# Mutating a minibinder against a Zobellia BLUF domain-containing protein

The target is a BLUF domain-containing protein from Zobellia.

Target sequence: MYSLSYESIHNGQLREVEIEKIITKWREYNKANSITGCLMTYKHKCIQILEGPKDAIKALYNTIESDNRHHNTSIFSENPIDERAFPEFTMAYLPITLEGKDKSGFQRLKMNIAILSDFTNPVHTTAVLFWKKIKEYIDSDAASI

Starting binder sequence: MSEERKKNVELFRKKYDEIKKEAPDYPPAAEMNEEGNLILTDSDGKKWMLNLDKGKVEEYIPQ

Modelled complex:
């Protein structure tokens, strides 16, 4: 099995209904191709981890890289894996925002992110780096709260 | 890891396993709502939220 994590800048012109439709299509595609993972969005950033058969992951990444719904796509970790970190999720979806949060709301968000991280069993490098990247984005903005 | 964090992971896992047992071919979808709470969606589309303030998983009805 293989894992790949990338970041990109999404073109944030989609309505909530359109986003939900996109996520549904990704879950269907991933189920059909034995792919598991998690997509996080924060401001204009996308961070995604994919796990599955190497050829399927590489083919999906080529499709993602050419998708005009985002740009500046860059892999920050990839490696063979023995065990999935997201074995039960065809695509977990984390649309994270700090807007409108006070300190307690922010601490609740951080706790829920940590809980999901523990639940998903991040046993390989690419999963660890995926969660680390998310924490870095959130913590860098938390200083202004 | 704090005992509160461990307890909440176990609450979330328990609900996840409960939903999966009822519909093994349709595992729950995990997502985060706009308030930053963890949501599980079951095979019927019913949503469940991990409520950290109450320390339980409860039915969630989006606004």
């Amino acid at each position: 099995m293989y894992s790949l994590s990338y970041e990109s800048i999404h073109n944030g012109q989609l309505r909530e209904v359109e986003i939900e439709k996109i996520i549904t299509k990704w879950r269907e595609y991933n189920k059909a191709n034995s792919i598991t993972g998690c997509l996080m969005t924060y401001k204009h950033k996308c961070i995604q981890i994919l796990e599955g058969p190497k050829d399927a992951i590489k083919a999906l990444y080529n499709t993602i890289e050419s998708d005009n719904r985002h740009h500046n796509t860059s892999i920050f970790s990839e490696n063979p894996i023995d065990e999935r970190a997201f074995p039960e999720f065809t695509m977990a979806y984390l649309p994270i925002t700090l807007e409108g949060k006070d300190k307690s709301g922010f601490q609740r968000l951080k706790m829920n992110i940590a809980i999901l991280s523990d639940f998903t069993n991040p046993v390989h490098t690419t999963a660890v780096l995926f969660w680390k990247k998310i924490k870095e984005y959130i913590d860098s903005d938390a200083a202004s709260i | 890891m704090s005992e509160e964090r461990k307890k909440n992971v176990e609450l979330f896992r328990k609900k996840y396993d409960e939903i999966k047992k009822e519909a093994p071919d349709y595992p729950p979808a995990a997502e985060m709502n706009e308030e930053g709470n963890l949501i599980l969606t079951d095979s019927d589309g019913k949503k469940w939220m991990l409520n950290l303030d109450k320390g339980k998983v409860e039915e969630y009805i989006p606004q």

All structures and binding outcomes here are computed predictions, not measurements.

## F12->S and N37->S

If you make F12->S and N37->S in this binder, predicted binding drops sharply. Binder F12, in the first helix, rests against target F119, while N37, in the second strand, only grazes target R108 and N112. The variant cannot be placed reliably on the target. Losing the aromatic ring is a plausible cause, but the mutations are not tested separately. The starting design remains the baseline.

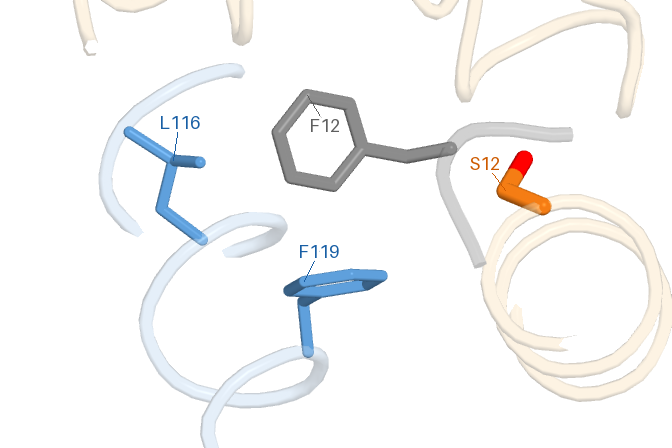
F12->S near target L116 and F119, with the old side chain gray, the new one orange and target residues blue. Each close-up shows one of several predicted models, with close polar atoms joined by dashes; only those that persist from model to model count as bonds in the text.

## Y16->I

Consider Y16->I, which is predicted to improve binding. In the first helix, tyrosine hydrogen-bonds to target E88, including its backbone, and packs against E88, F89 and F119. Isoleucine keeps only the packing. Meanwhile binder F12 gains target F89 and L116, and binder V9 trades target D118 for F119. The smaller side chain may let the helix settle against this hydrophobic patch. This variant becomes the baseline.

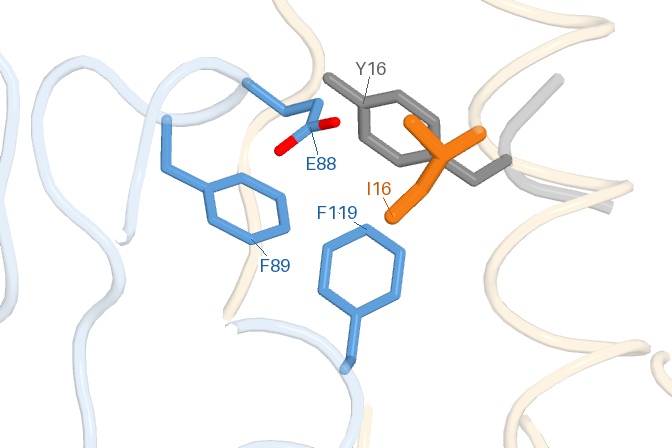
Y16->I beside target E88, F89 and F119.

## F12->R and D25->Q

Carrying F12->R and D25->Q, the modelled complex appears far less stable than the baseline. Binder F12 lies against target F89, L116 and F119, and the backbone of loop residue D25 hydrogen-bonds to target K31. No dependable pose emerges for the variant. A charge probably suits that nonpolar patch poorly, though the loop mutation may contribute. Neither is kept.

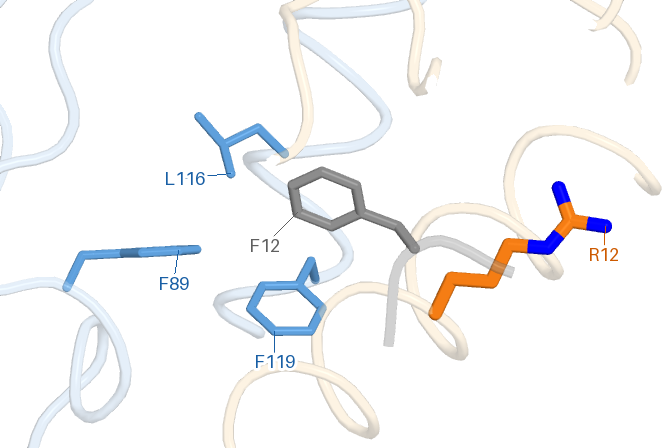
F12->R overlaid on the earlier design's pose, with target F89, L116 and F119.

## P27->M and A30->L

With P27->M and A30->L, predicted binding goes up. In the binder's loop, proline touches target K31 and T90, whereas methionine lies along E88, F89 and T90. In the first strand, leucine keeps alanine's backbone hydrogen bonds to target R27 and Y93 and its packing on F89 and A92, and also reaches L116. Fuller hydrophobic coverage around target F89 may explain the gain, which belongs to the pair. Both enter the baseline.

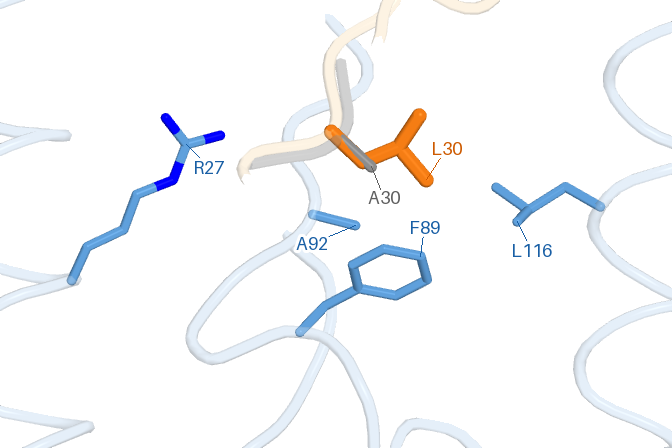
A30->L among target R27, F89, A92 and L116.

## L38->Q and L40->G

Consider L38->Q and L40->G, which together greatly worsen predicted binding. Both sit in the binder's second strand. Glutamine still meets target N112 and L116, but brings a polar amide to them, and glycine gives up leucine's contact with target F89. Binder I16 also loses target E88 and F89. The pair probably thins the hydrophobic center of the interface, and glycine may loosen the strand. The baseline stands.

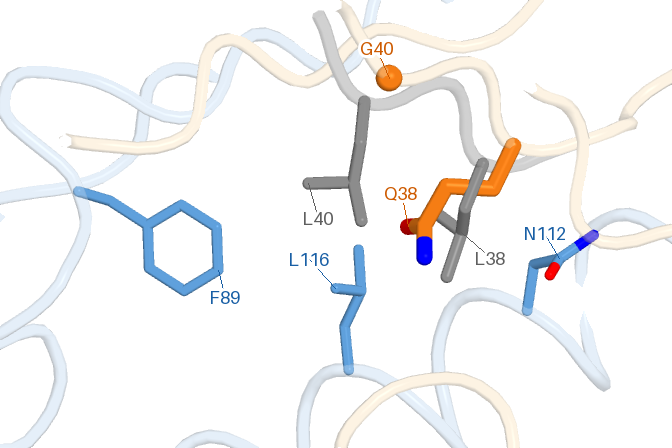
L38->Q and L40->G with target F89, N112 and L116.

## M27->L, L30->M and M32->F

Carrying M27->L, L30->M and M32->F, the complex is predicted to be much less stable than the baseline. Binder positions 27 and 30 keep their packing partners, but 30 loses its backbone hydrogen bond to target R27. Phenylalanine at 32 extends beyond target L94 and L109 to N112, I113 and L116, yet loses the backbone pairing with Y93. The ring may push the first strand out of place, though no mutation is isolated. All are discarded.

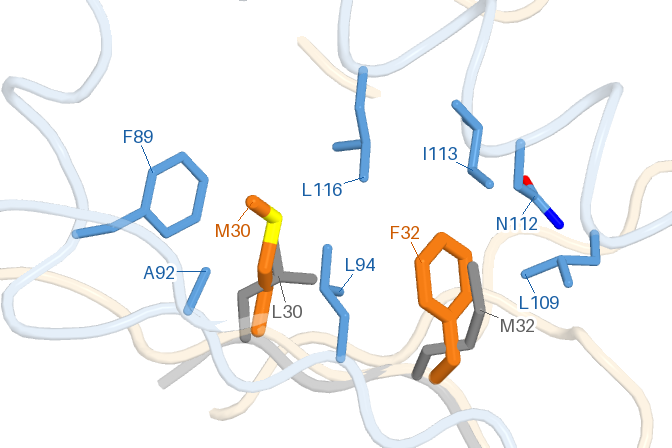
M32->F and L30->M with target F89, A92, L94, L109, N112, I113 and L116.

## M32->V and N37->Y

If you make M32->V and N37->Y, predicted binding falls steeply. Valine retains methionine's pairing with target Y93 and packing on L94 and L109. Tyrosine turns a glancing contact with target R108 into packing and a hydrogen bond. Elsewhere, binder R5 loses target M111 and binder F12 loses target F89. These contacts do not readily explain so large a drop. The baseline is unchanged.

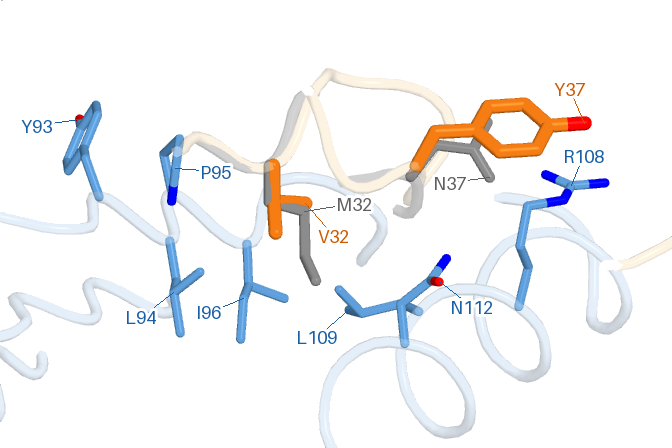
M32->V and N37->Y near target Y93, L94, R108, L109 and N112.

## N8->V and L30->Y

Consider N8->V and L30->Y, which are predicted to weaken binding severely. Binder N8, in the first helix, touches target I115, and L30 fits among target F89, A92 and L116. The variant's position on the target is uncertain, so its contacts cannot be read. Tyrosine may be too bulky and polar for that site, but the valine could also matter. Neither carries forward.

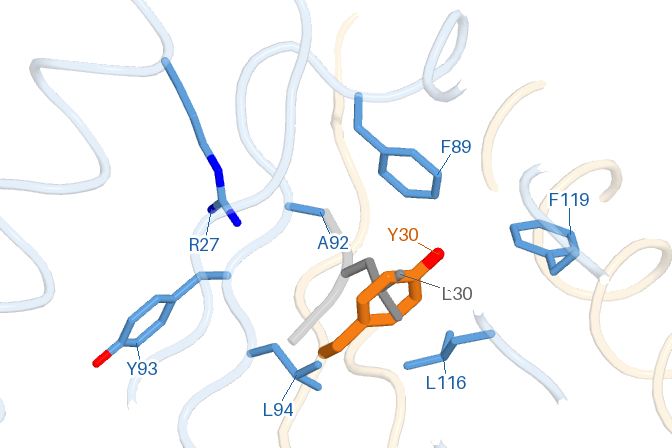
L30->Y with target R27, F89, A92, Y93, L116 and F119.

## N8->H, E31->D and N37->D

Carrying N8->H, E31->D and N37->D, the modelled complex appears about as stable as the baseline. Histidine keeps the contact with target I115. Binder D31, in the first strand, exchanges packing on target Y93 for a salt bridge with target R27, and binder D37 forms one with target R108. Water competes for surface charges, which may be why these pairings bring no net gain. The baseline is retained.

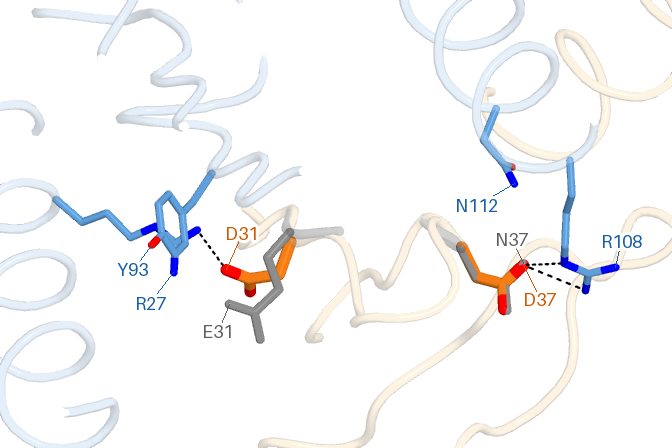
E31->D and N37->D with target R27, Y93, R108 and N112.

## I16->Y, L30->M and E31->N

If you make I16->Y, L30->M and E31->N, predicted binding rises. The restored tyrosine hydrogen-bonds to the backbone of target E88, and methionine preserves leucine's contacts. Asparagine keeps the packing on target Y93 and adds a hydrogen bond to target R27. Binder R13 and N37 also gain hydrogen bonds, to the target's F119 backbone and N112 respectively.

Adding polar contacts while keeping most of the packing may be what helps. Isoleucine beat tyrosine earlier, and L30->M appeared in a losing combination, so the credit goes only to the set. It becomes the baseline.

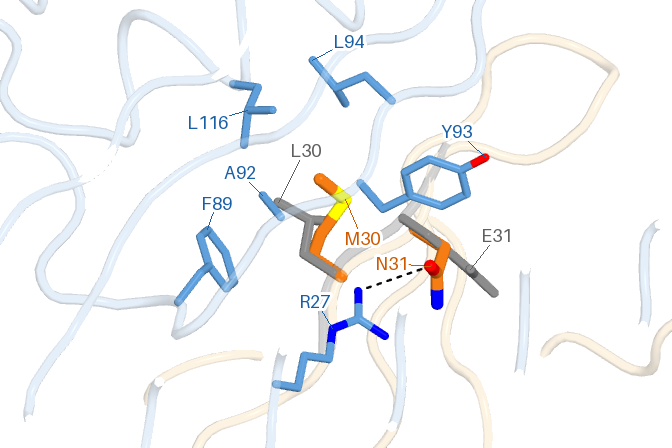
L30->M and E31->N with target R27, F89, A92, Y93 and L116.

## R13->L

Consider R13->L, which greatly reduces predicted binding. From the binder's first helix, arginine packs against target E88 and F119, forms a salt bridge with E88 and hydrogen-bonds to the F119 backbone. Leucine leaves the complex without a reliable pose. This suggests that a short, purely nonpolar side chain is a poor fit beside the target's acid. The baseline keeps R13.

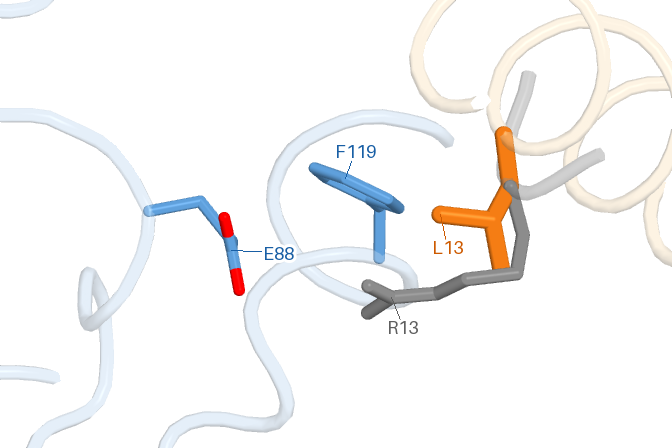
R13->L beside target E88 and F119.

## N8->V, P28->A and E35->D

Carrying N8->V, P28->A and E35->D, the predicted complex appears far less stable than the baseline. Valine only brushes target I115, where asparagine packs against it. Binder loop positions 28 and 35 are marginal contacts before and after. However, backbone hydrogen bonds from binder D25 and E34 to target K31 and K101 disappear, so altered loop shapes may be involved. The mutations are dropped.

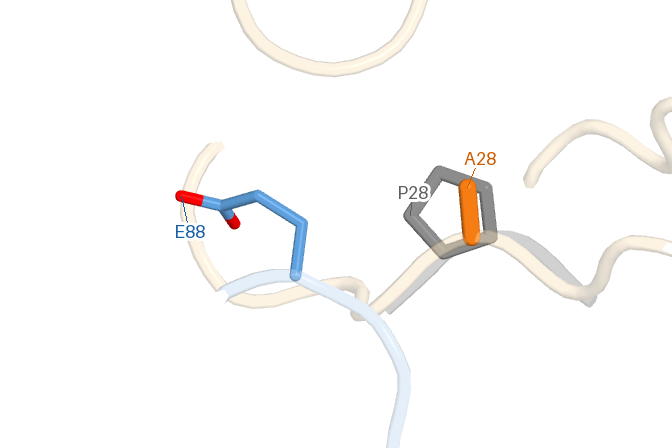
P28->A near target E88.

## M27->F and P28->I

With M27->F and P28->I in the binder's loop, predicted binding goes down sharply. Phenylalanine touches target K31 and T90, abandoning methionine's contacts with E88 and F89, while position 28 stays peripheral. Binder R13 and Y16 lose their polar links to target E88, and binder D25 loses its bond to target K31. Added bulk and the loss of proline may reshape the loop. The baseline stands.

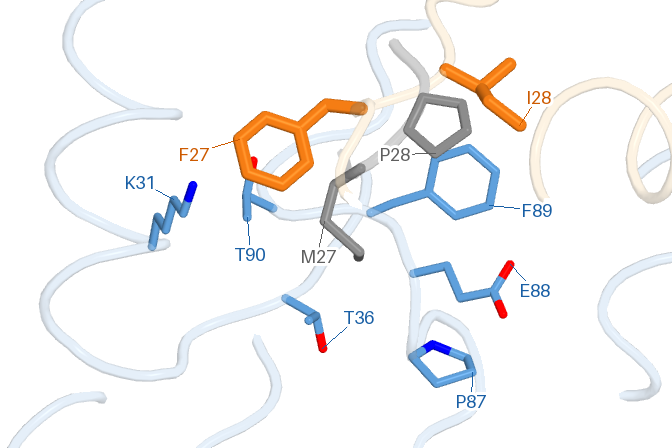
M27->F and P28->I with target K31, E88, F89 and T90.

## R13->Y and D53->A

Consider R13->Y and D53->A, which make predicted binding much worse. Tyrosine keeps only arginine's packing on target F119. Alanine, in a binder loop, removes the salt bridge to target R108, and binder N37 loses its hydrogen bond to target N112. Stripping charges from separate parts of the interface may be costly, though their shares are unknown. Neither mutation is kept.

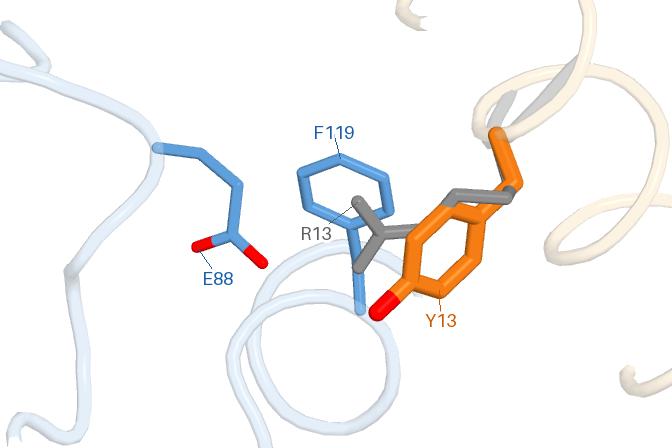
R13->Y with target E88 and F119.

## A23->G

Carrying A23->G, the modelled complex appears about as stable as the baseline. Neither side of this swap makes a lasting contact with the target, and the binder's loop seems to tolerate the added flexibility. The baseline keeps alanine.

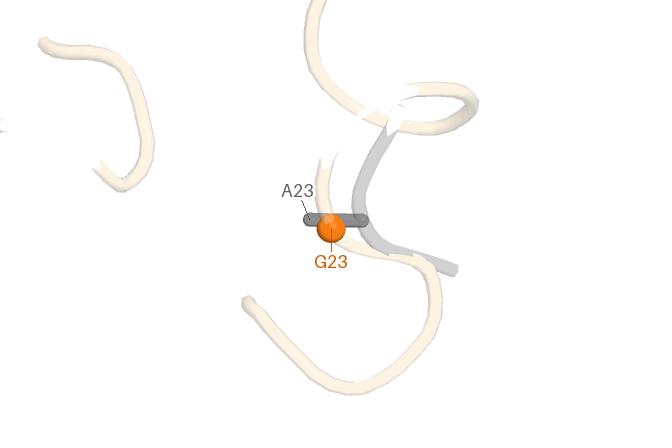
A23->G, with no target residue close enough to be drawn.

## R13->K

If you make R13->K, predicted binding roughly stays put. Lysine packs on target F119 but lacks arginine's salt bridge to E88 and backbone hydrogen bond to F119, so those bonds appear dispensable. Given the results with leucine and tyrosine, a long, positively charged side chain near target E88 may be what counts. R13 stays in the baseline.

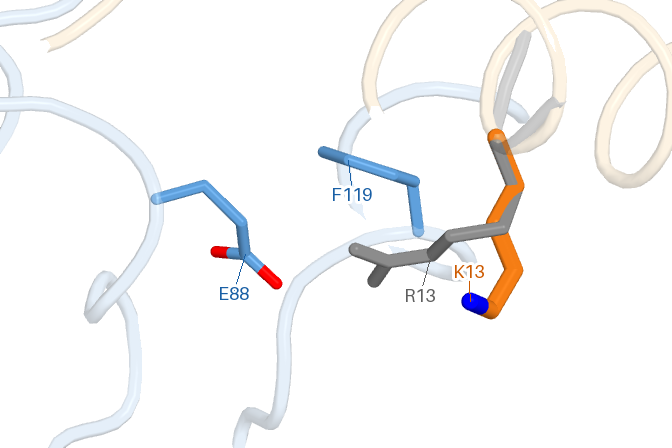
R13->K with target E88 and F119.

## M1->P, N37->V and L50->D

Consider M1->P, N37->V and L50->D, which lower predicted binding. Proline loses the binder terminus's contact with target D118, and valine cannot make asparagine's hydrogen bond to target N112. In the third strand, aspartate only skims target I115, where leucine packs. An acid probably suits that nonpolar surface poorly, but any of these losses could contribute. The baseline is retained.

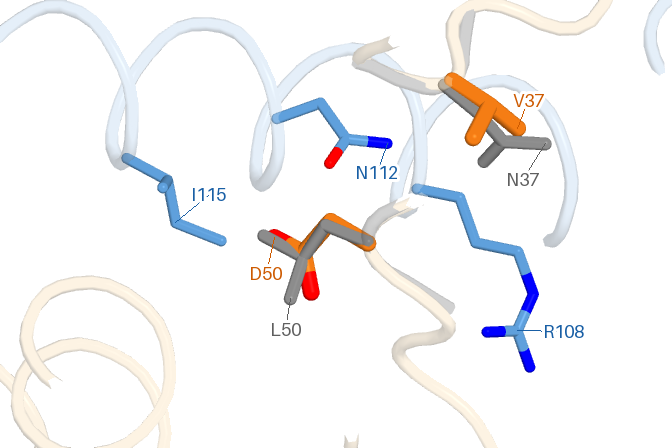
L50->D and N37->V with target R108, N112 and I115.

## The best design

The best design is the baseline reached with I16->Y, L30->M and E31->N. It differs from the start by P27->M, A30->M and E31->N, with position 16 back at tyrosine. It is predicted to bind far better than the start, and its modelled interface is reliable.

Final binder sequence: MSEERKKNVELFRKKYDEIKKEAPDYMPAMNMNEEGNLILTDSDGKKWMLNLDKGKVEEYIPQ

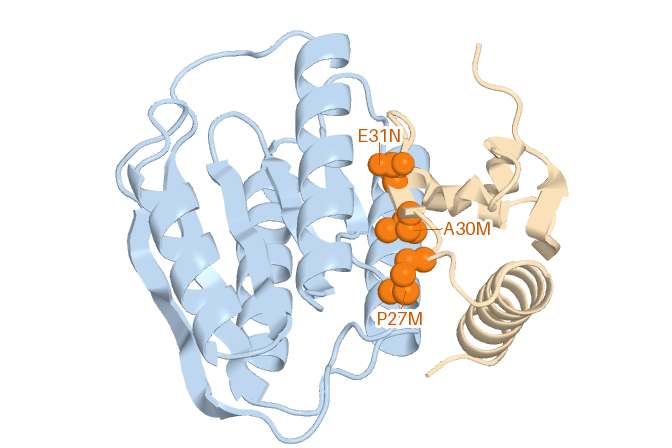
The whole final complex, with the target pale blue, the binder pale orange and side chains that differ from the start as orange spheres.

## What this target wants from a binder

The predictions favor hydrophobic coverage of target F89, A92, I115, L116 and F119. The binder supplies it with F12, tyrosine or isoleucine at 16, methionine at 27, leucine or methionine at 30, and leucines at 38, 40 and 50. They also favor backbone pairing between binder positions 30 and 32 and target Y93, with M32 lying against target L94 and L109.

Around this center, the favored design has a long positive side chain at binder 13, arginine or lysine, near target E88. Binder N31 and N37 hydrogen-bond to target R27 and N112, and binder D53 pairs with target R108.

The predictions disfavor leucine at binder 13. With less certainty, since the mutations come in groups, they disfavor polar or tiny replacements at 12, 38, 40 and 50, aromatic rings at 27, 30 and 32, and replacing P28. Extra salt bridges or wider packing do not by themselves ensure better predicted binding.